Mutations in an antibody Fv designed against a halobacterial TrmB-domain protein

The target was a protein from Halobacteria that contains the N-terminal domain of the transcription regulator TrmB. The site comprised a helical surface and the adjoining strands and loops. The binder was an antibody Fv.

Target sequence: MELTHDTAHPAGLPSELDSAQAKLVYFYLEASEGATATDLHQSLGLPKLAILSVLNSLASQGLVEQTDATYVATDSTRRNN

Starting design: VH: QVQLQQSDAELVKPGASVKISCKASGYTFTSHVMHWVKQKPEQGLEWIGYISFRSGTTKYNEKFKGKATLTADKSSSTAYMQLNSLTSEDSAVYFCKMRFQGYWGQGTTLTVSS VL: DIVMTQSQKFMSTSLGNRVSVTCKASQNIDDNLAWFQQKPGQSPKTLIYSAVLRQSGVPDRFTGSGSGTDFTLTINNVQSEDLAEYFCQQSYTSPGTFGGGTKLEIK

Modelled complex:
């Protein structure tokens, strides 16, 4: 299961979160109980394009859901197979 | 590769109901959202609503409330749309799609013939 | 409801040219805009999401740009297989409305 990755992820984090930006965005969404891309840009100081890229990657992996313009972290996935 | 396979075309009479299915294969999508879209020739595309496989939560375009009912079976990765009280205005091609994964079903043609 | 306007219903071009398909929203939708391609007799295919991000497997000659109310899909080096209708859709607020479409012909 873990054979395809060369480096171990930090303990307690989902293995799907490969970048520091993805981890930051995910944890912010989890703590804030949802945010828009504009909220994330303003609060985290990351470029809007980087925010959008991370959000769409997380959403395509099922780690966030989008309701209209608002993104929320999914609440049940501790680890995936 | 994910595929969205929809049920076959339907020919029905006015006043009837129909249930269209959309099965996702290739991955298990327990945390994904299925959208439904209506397309009529020369009238373009209309968003009907969505259902979350994770929560069962639905949201509908107000135009389709009472017309469409969305359900999902997480264990079979299948979403369903029931259309009630059919009229000729319901004749169209209906698509399921997944927004972020970019997948669209092949479409289900519904013909309501008087 | 947010109205999505594609002012050009038809466009015609030649192989190798560059074309731009436009989409205007009736109010600010930030970056919540997708572009789809529908070839005759086929289901739609997602090209661009979040206004600017290319779907996996889409050639890099397709690019999306814009934010707020004015959006553009640009097709560089147009190929014969680009004969299709192109639609935009907003996902800023429900209902997620579509543009009326732009049919591209290749001569």
């Amino acid at each position: 299961m873990e054979l395809t990755h060369d480096t171990a992820h930090p303990a307690g984090l989902p293995s799907e979160l490969d970048s520091a930006q993805a981890k930051l965005v995910y944890f912010y969404l989890e703590a804030s109980e949802g945010a828009t891309a504009t909220d994330l840009h303003q609060s985290l100081g990351l470029p809007k394009l980087a925010i959008l890229s991370v959000l769409n990657s997380l959403a395509s992996q099922g780690l966030v859901e989008q309701t209209d313009a608002t993104y929320v972290a999914t609440d049940s996935t501790r680890r995936n197979n | 590769q994910v595929q969205l396979q929809q049920s076959d075309a339907e020919l029905v009479k006015p006043g009837a109901s129909v249930k269209i299915s959309c099965k996702a294969s290739g991955y298990t999508f327990t945390s994904h959202v299925m959208h439904w879209v209506k397309q009529k020739p020369e009238q373009g595309l209309e968003w009907i609503g969505y259902i979350s496989f994770r929560s069962g939560t639905t949201k509908y375009n107000e135009k389709f409330k009472g017309k469409a009912t969305l359900t999902a079976d997480k264990s079979s990765s299948t979403a369903y749309m029931q259309l009630n009280s059919l009229t000729s205005e319901d004749s169209a091609v209906y698509f399921c799609k997944m927004r972020f994964q970019g997948y669209w079903g092949q479409g289900t043609t519904l013909t309501v013939s008087s | 409801d947010i109205v999505m306007t594609q002012s050009q219903k038809f466009m015609s071009t030649s192989l190798g040219n560059r074309v731009s398909v436009t989409c205007k929203a009736s109010q600010n939708i930030d970056d919540n805009l997708a572009w789809f391609q529908q070839k005759p007799g086929q289901s739609p295919k997602t090209l661009i999401y979040s206004a600017v991000l290319r779907q996996s497997g889409v050639p890099d000659r397709f690019t999306g740009s814009g934010s707020g109310t004015d959006f553009t899909l640009t097709i560089n080096n147009v190929q014969s297989e680009d004969l299709a209708e192109y639609f935009c859709q907003q996902s800023y607020t429900s209902p997620g409305t579509f543009g009326g479409g732009t049919k591209l012909e290749i001569k």

All structures and outcomes below were computed rather than measured, and real binding may differ. Heavy- and light-chain residues carry the prefixes H: and L:, and target residues have none. Numbering is sequential along each chain and follows no antibody scheme.

In the starting model, the heavy chain lay against G62, E65 and D68, with H:F100 reaching N56, A59 and Q66. The light chain covered the helix from K48 to N56 and the loop at D68 and A69. This design was the first running best, and each mutant was made from and compared with the running best at the time.

L:S91->K/L:T93->R, both in CDR-L3, made predicted binding much weaker. The serine had only grazed Q66, D68 and A69, and the threonine D68. The mutant could not be placed reliably on the target, so its contacts are unknown. Positive charges might seem suited to the acidic D68, but one or both long side chains may have lacked room. The pair was discarded.

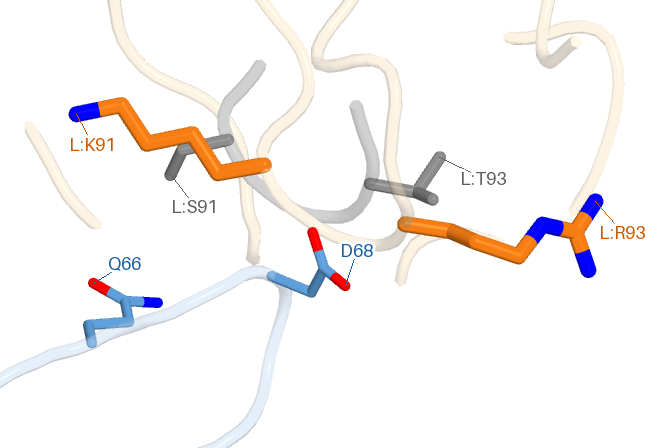
L:S91->K/L:T93->R near Q66 and D68, with old side chains in gray, new ones in orange and target residues in blue. Dashes in these pictures mark polar contacts in a single prediction; the text follows the consensus of the predictions, so the two can differ.

With H:S31->A/L:D31->Y, predicted affinity rose. In CDR-H1, the serine's hydrogen bond to the G62 backbone gave way to alanine packing against G62 and T74. In CDR-L1, the aspartate had formed a salt bridge with K48 and touched L52. The tyrosine lay against both, while neighboring L:D30 took over the salt bridge. The loop thus appeared to gain nonpolar contact without giving up the charge pair, although neither mutation was tested alone. This mutant became the running best.

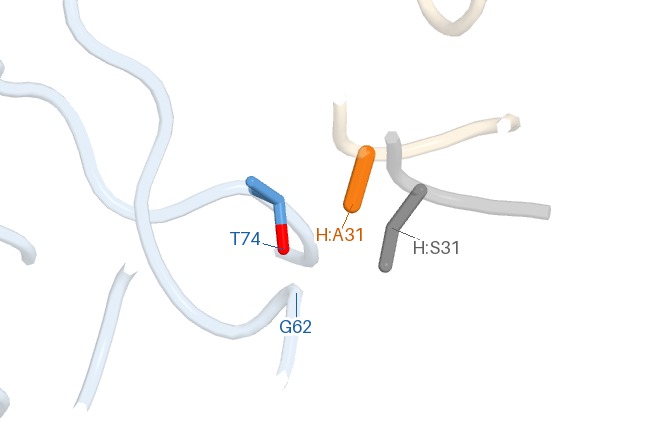
H:S31->A with target residues G62 and T74.

L:N32->V/L:Y49->L was expected to hurt binding. The CDR-L1 asparagine had been marginally in contact with Q66 and A69, and valine retained only a faint touch on Q66. The framework tyrosine had rested against N56, which the shorter leucine scarcely reached. L:F53's precursor L:L53 lost L52, while H:F100 gained S60 and L:D30 packed against K48. Poorer coverage of the helix may explain the decline, and neither mutation was kept.

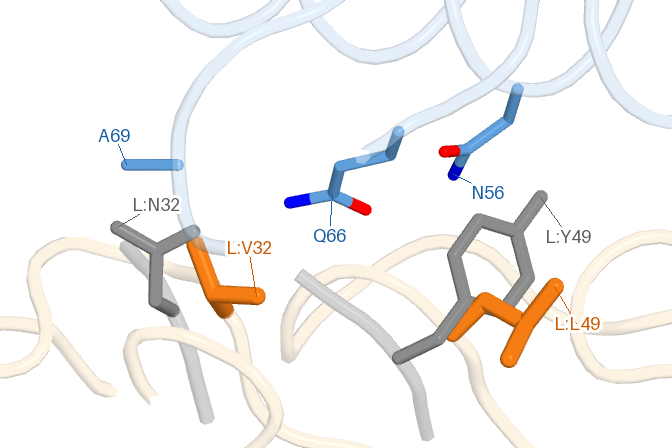
L:N32->V/L:Y49->L with N56, Q66 and A69.

Predicted affinity was essentially unchanged by L:S91->T. The serine had skimmed D68 and A69, whereas the threonine formed a backbone hydrogen bond to Q66. The position evidently accommodated an extra methyl group, but the new bond brought no clear advantage, and serine was retained.

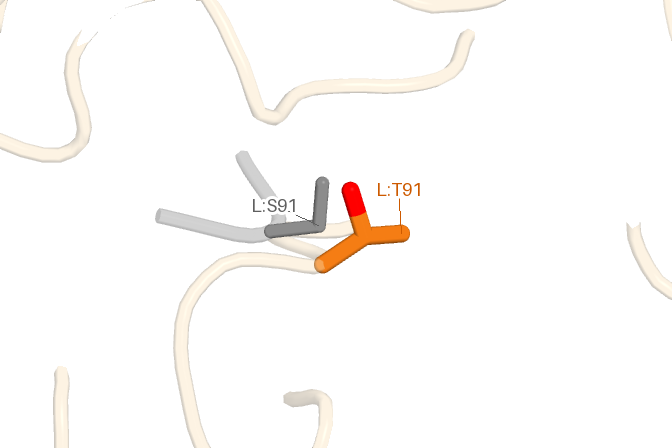
L:S91->T, with no target residue close enough to be drawn.

L:Y92->T decreased predicted affinity. This CDR-L3 tyrosine had packed against A69 and shared a backbone-to-backbone hydrogen bond with it, but threonine only brushed D68 and A69. The backbone bond from L:S94 to D68 also disappeared, as did contact between H:H32 and G62. Backbone bonds need no particular side chain, so their loss suggested that tyrosine helped to position the loop. The mutation was dropped.

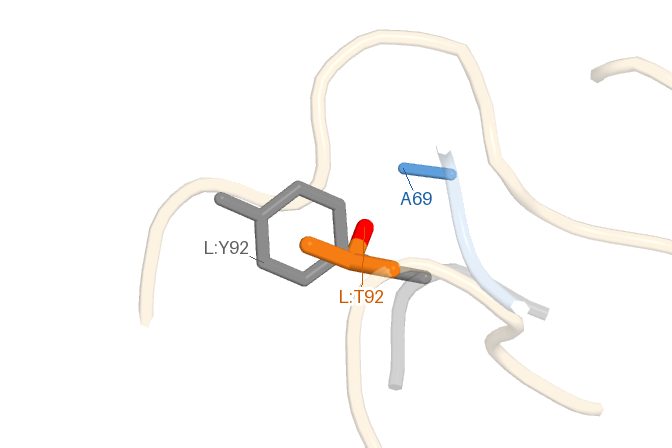
L:Y92->T beside A69.

Predicted binding was weaker with H:R54->P, in CDR-H2. The arginine had formed a salt bridge with E65 and lain against T74. Proline did neither and touched R78 instead, and H:H32 lost its contact with G62. Removing the charge partner of E65 was the likely cost, possibly compounded by the constraint proline places on the backbone. The running best kept its arginine.

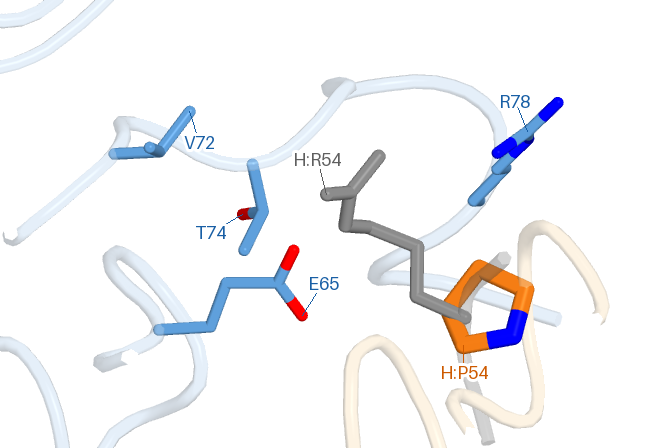
H:R54->P with E65, V72, T74 and R78.

L:S94->I left predicted affinity about where it was. The CDR-L3 serine had hydrogen-bonded to D68 through both backbone and side chain, whereas isoleucine made no lasting contact. The binder shifted, losing the H:K59 salt bridge to D68 and the contacts of H:H32 with G62 and H:F100 with A59. In exchange, H:Q101 hydrogen-bonded to N56, L:N32 met A69, and L:S91 formed a backbone bond with A69. These changes appeared to cancel, and the mutation was not adopted.

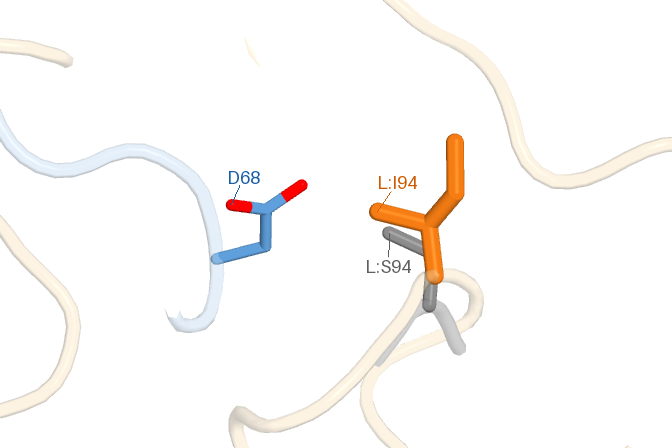
L:S94->I next to D68.

For L:Y92->F/L:S94->Q, predicted affinity fell. Phenylalanine still lay against A69 but lacked the tyrosine's backbone hydrogen bond. Glutamine touched and hydrogen-bonded to D68, yet the serine's backbone bond was gone, along with the H:K59 salt bridge. Similar losses at D68 had been offset by new contacts in the isoleucine mutant, and here there was seemingly too little compensation. The effect could not be assigned to either mutation, and both were set aside.

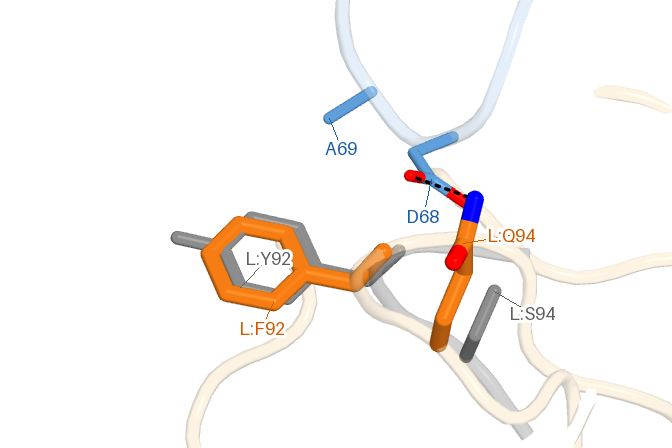
L:Y92->F/L:S94->Q with D68 and A69.

H:R99->S, in CDR-H3, made predicted binding stronger. The arginine had leaned on Q66, whereas serine hydrogen-bonded to its backbone. H:V33 gained contact with T67, L:N32 with A69, and L:S91 formed a backbone bond with A69. Against this, L:Y92 lost its bond and packing with A69, and L:S94 its backbone bond to D68. The smaller residue may have let the binder settle more closely on the strand. This mutant became the running best.

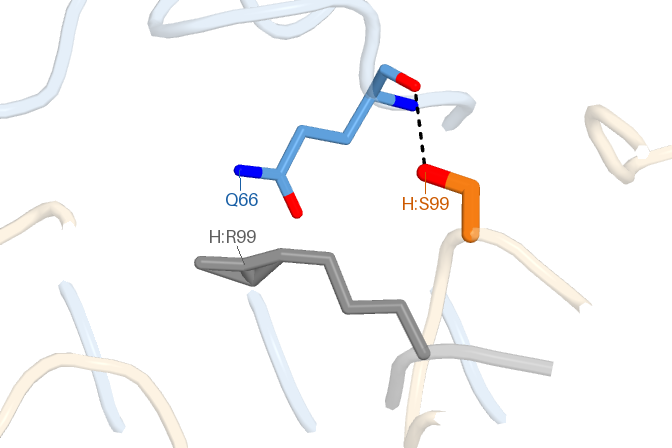
H:R99->S beside Q66.

L:Y92->T, repeated on this new background, again lowered predicted affinity. Here tyrosine and threonine alike made only glancing contact with D68 and A69, so the contacts did not explain the result. A role for tyrosine in supporting the loop would fit both backgrounds, and it was retained.

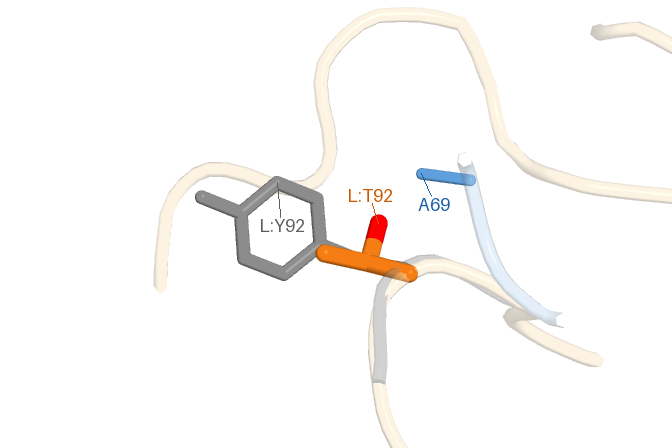
L:Y92->T near A69.

Predicted affinity fell sharply with L:Y31->I. The CDR-L1 tyrosine had spanned K48, L49 and L52, but isoleucine reached only L52. Hydrophobicity alone was apparently insufficient, and a long, flat ring seemed better able to cover the two leucines and the aliphatic stem of the lysine. The tyrosine stayed.

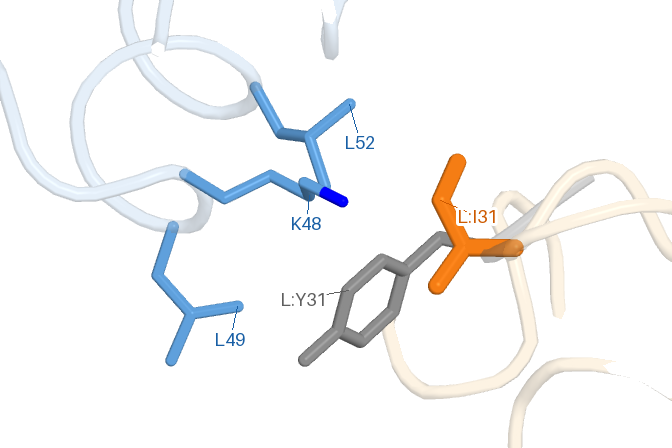
L:Y31->I with K48, L49 and L52.

H:V33->I/L:S50->V was expected to hurt binding considerably. In CDR-H1, valine had contacted E65 and T67, and isoleucine kept only E65. In CDR-L2, the new valine touched L52 as serine had. The binder moved, separating L:Y31 from K48, L:N32 from A69 and L:L53 from L52, while new contacts joined L:V52 to L49, L:L53 to S53 and L:Y92 to A69. Added bulk at one or both positions probably disturbed the fit, and the pair was rejected.

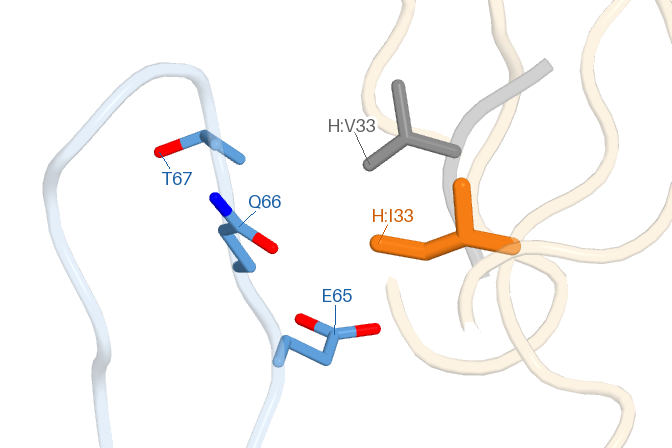
H:V33->I with E65, Q66 and T67.

H:Y27->W/L:T93->P produced a large decrease in predicted affinity. The CDR-H1 tyrosine had rested on S60 and hydrogen-bonded to its backbone, whereas tryptophan merely grazed N80. Proline in CDR-L3 lost the threonine's slight contact with D68. In the shifted complex, H:Y50 and L:Y92 engaged D68, but H:V33 left T67, L:N32 left A69 and L:D30 lost a hydrogen bond to T38. The bulkier ring, the stiffened loop or both could have been responsible. Neither was carried forward.

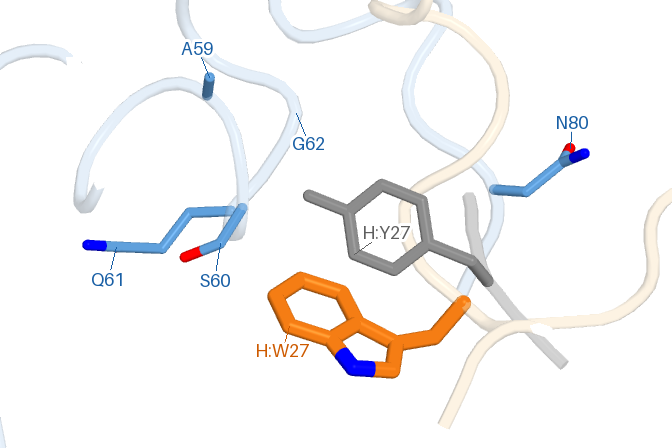
H:Y27->W with A59, S60, Q61, G62 and N80.

Predicted affinity increased with L:L53->F, in CDR-L2. Leucine had touched L52, and phenylalanine extended across both L52 and S53. The backbone bonds from L:Y92 to A69 and from L:S94 to D68 returned, although H:F100 lost contact with N56 and L:S50 with L52. The broader ring probably covered the helix more fully, and this mutant became the running best.

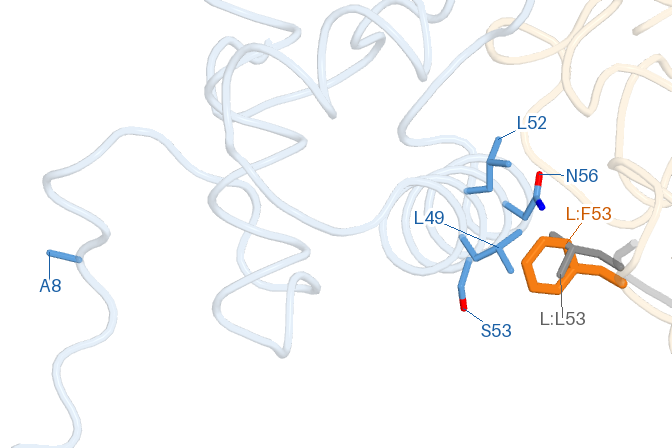
L:L53->F with L49, L52, S53 and N56.

H:F100->P made little difference to predicted binding. The CDR-H3 phenylalanine had contacted A59, Q66 and Y71, while proline kept only A59, and H:F29 gained contact with S60. The ring thus seemed less important than its contacts implied, unless the new contact or a stiffer loop made up for it. Phenylalanine remained in the running best.

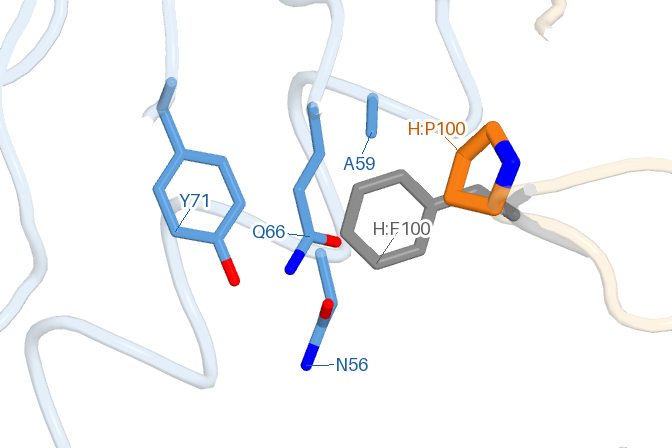
H:F100->P with N56, A59, Q66 and Y71.

With H:V33->F, predicted binding was weaker. Valine had fitted against E65 and T67, and phenylalanine retained only E65. H:H32 also came to touch E65, but H:S52 lost its hydrogen bond to that residue. As in the isoleucine-containing mutant, a larger side chain lost T67, which suggested limited room beside the strand. Valine was kept.

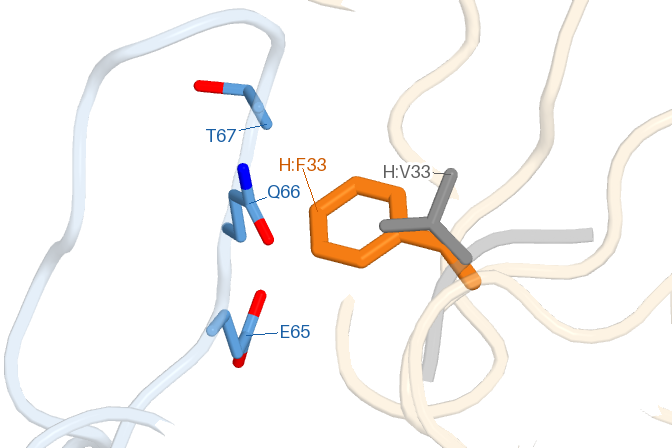
H:V33->F with E65, Q66 and T67.

The best design overall carried H:S31->A/H:R99->S/L:D31->Y/L:L53->F. Its predicted binding was much stronger than that of the starting design, and its interface was modelled with confidence.

Final design: VH: QVQLQQSDAELVKPGASVKISCKASGYTFTAHVMHWVKQKPEQGLEWIGYISFRSGTTKYNEKFKGKATLTADKSSSTAYMQLNSLTSEDSAVYFCKMSFQGYWGQGTTLTVSS VL: DIVMTQSQKFMSTSLGNRVSVTCKASQNIDYNLAWFQQKPGQSPKTLIYSAVFRQSGVPDRFTGSGSGTDFTLTINNVQSEDLAEYFCQQSYTSPGTFGGGTKLEIK

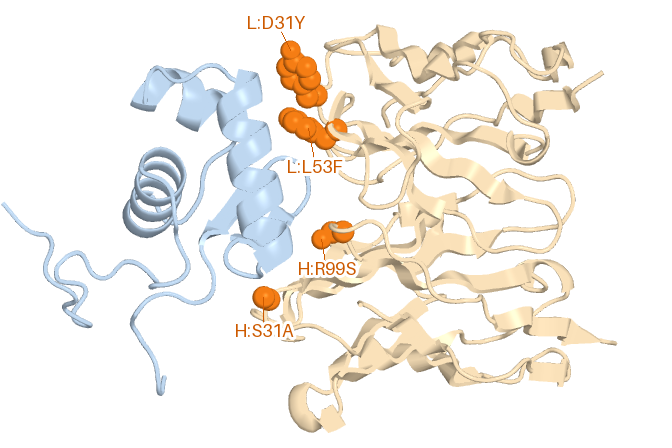
The whole final complex, with the target in pale blue, the binder in pale orange and side chains that differ from the start as orange spheres.

Taken together, the predictions favored aromatic side chains over the target's helix, with tyrosine at L:31 across K48, L49 and L52, and phenylalanine at L:53 across L52 and S53. In the best design, L:D30 paired with K48 beside these rings, and L:Y49 and L:S50 met N56. Along the strand, the predictions favored small residues, namely valine at H:33 and serine at H:99, together with H:R54 and H:S52 as polar partners for E65. The loop at D68 and A69 was held by H:K59 and by hydrogen bonds from CDR-L3, where tyrosine was preferred at L:92. H:F100 and L:S94 tolerated individual replacement by proline and isoleucine, respectively.

The single changes to avoid, according to the predictions, were isoleucine at L:31, threonine at L:92, proline at H:54 and a bulky ring at H:33. Long basic residues at L:91 and L:93 were strongly disfavored as a pair, as were H:V33->I/L:S50->V and H:Y27->W/L:T93->P.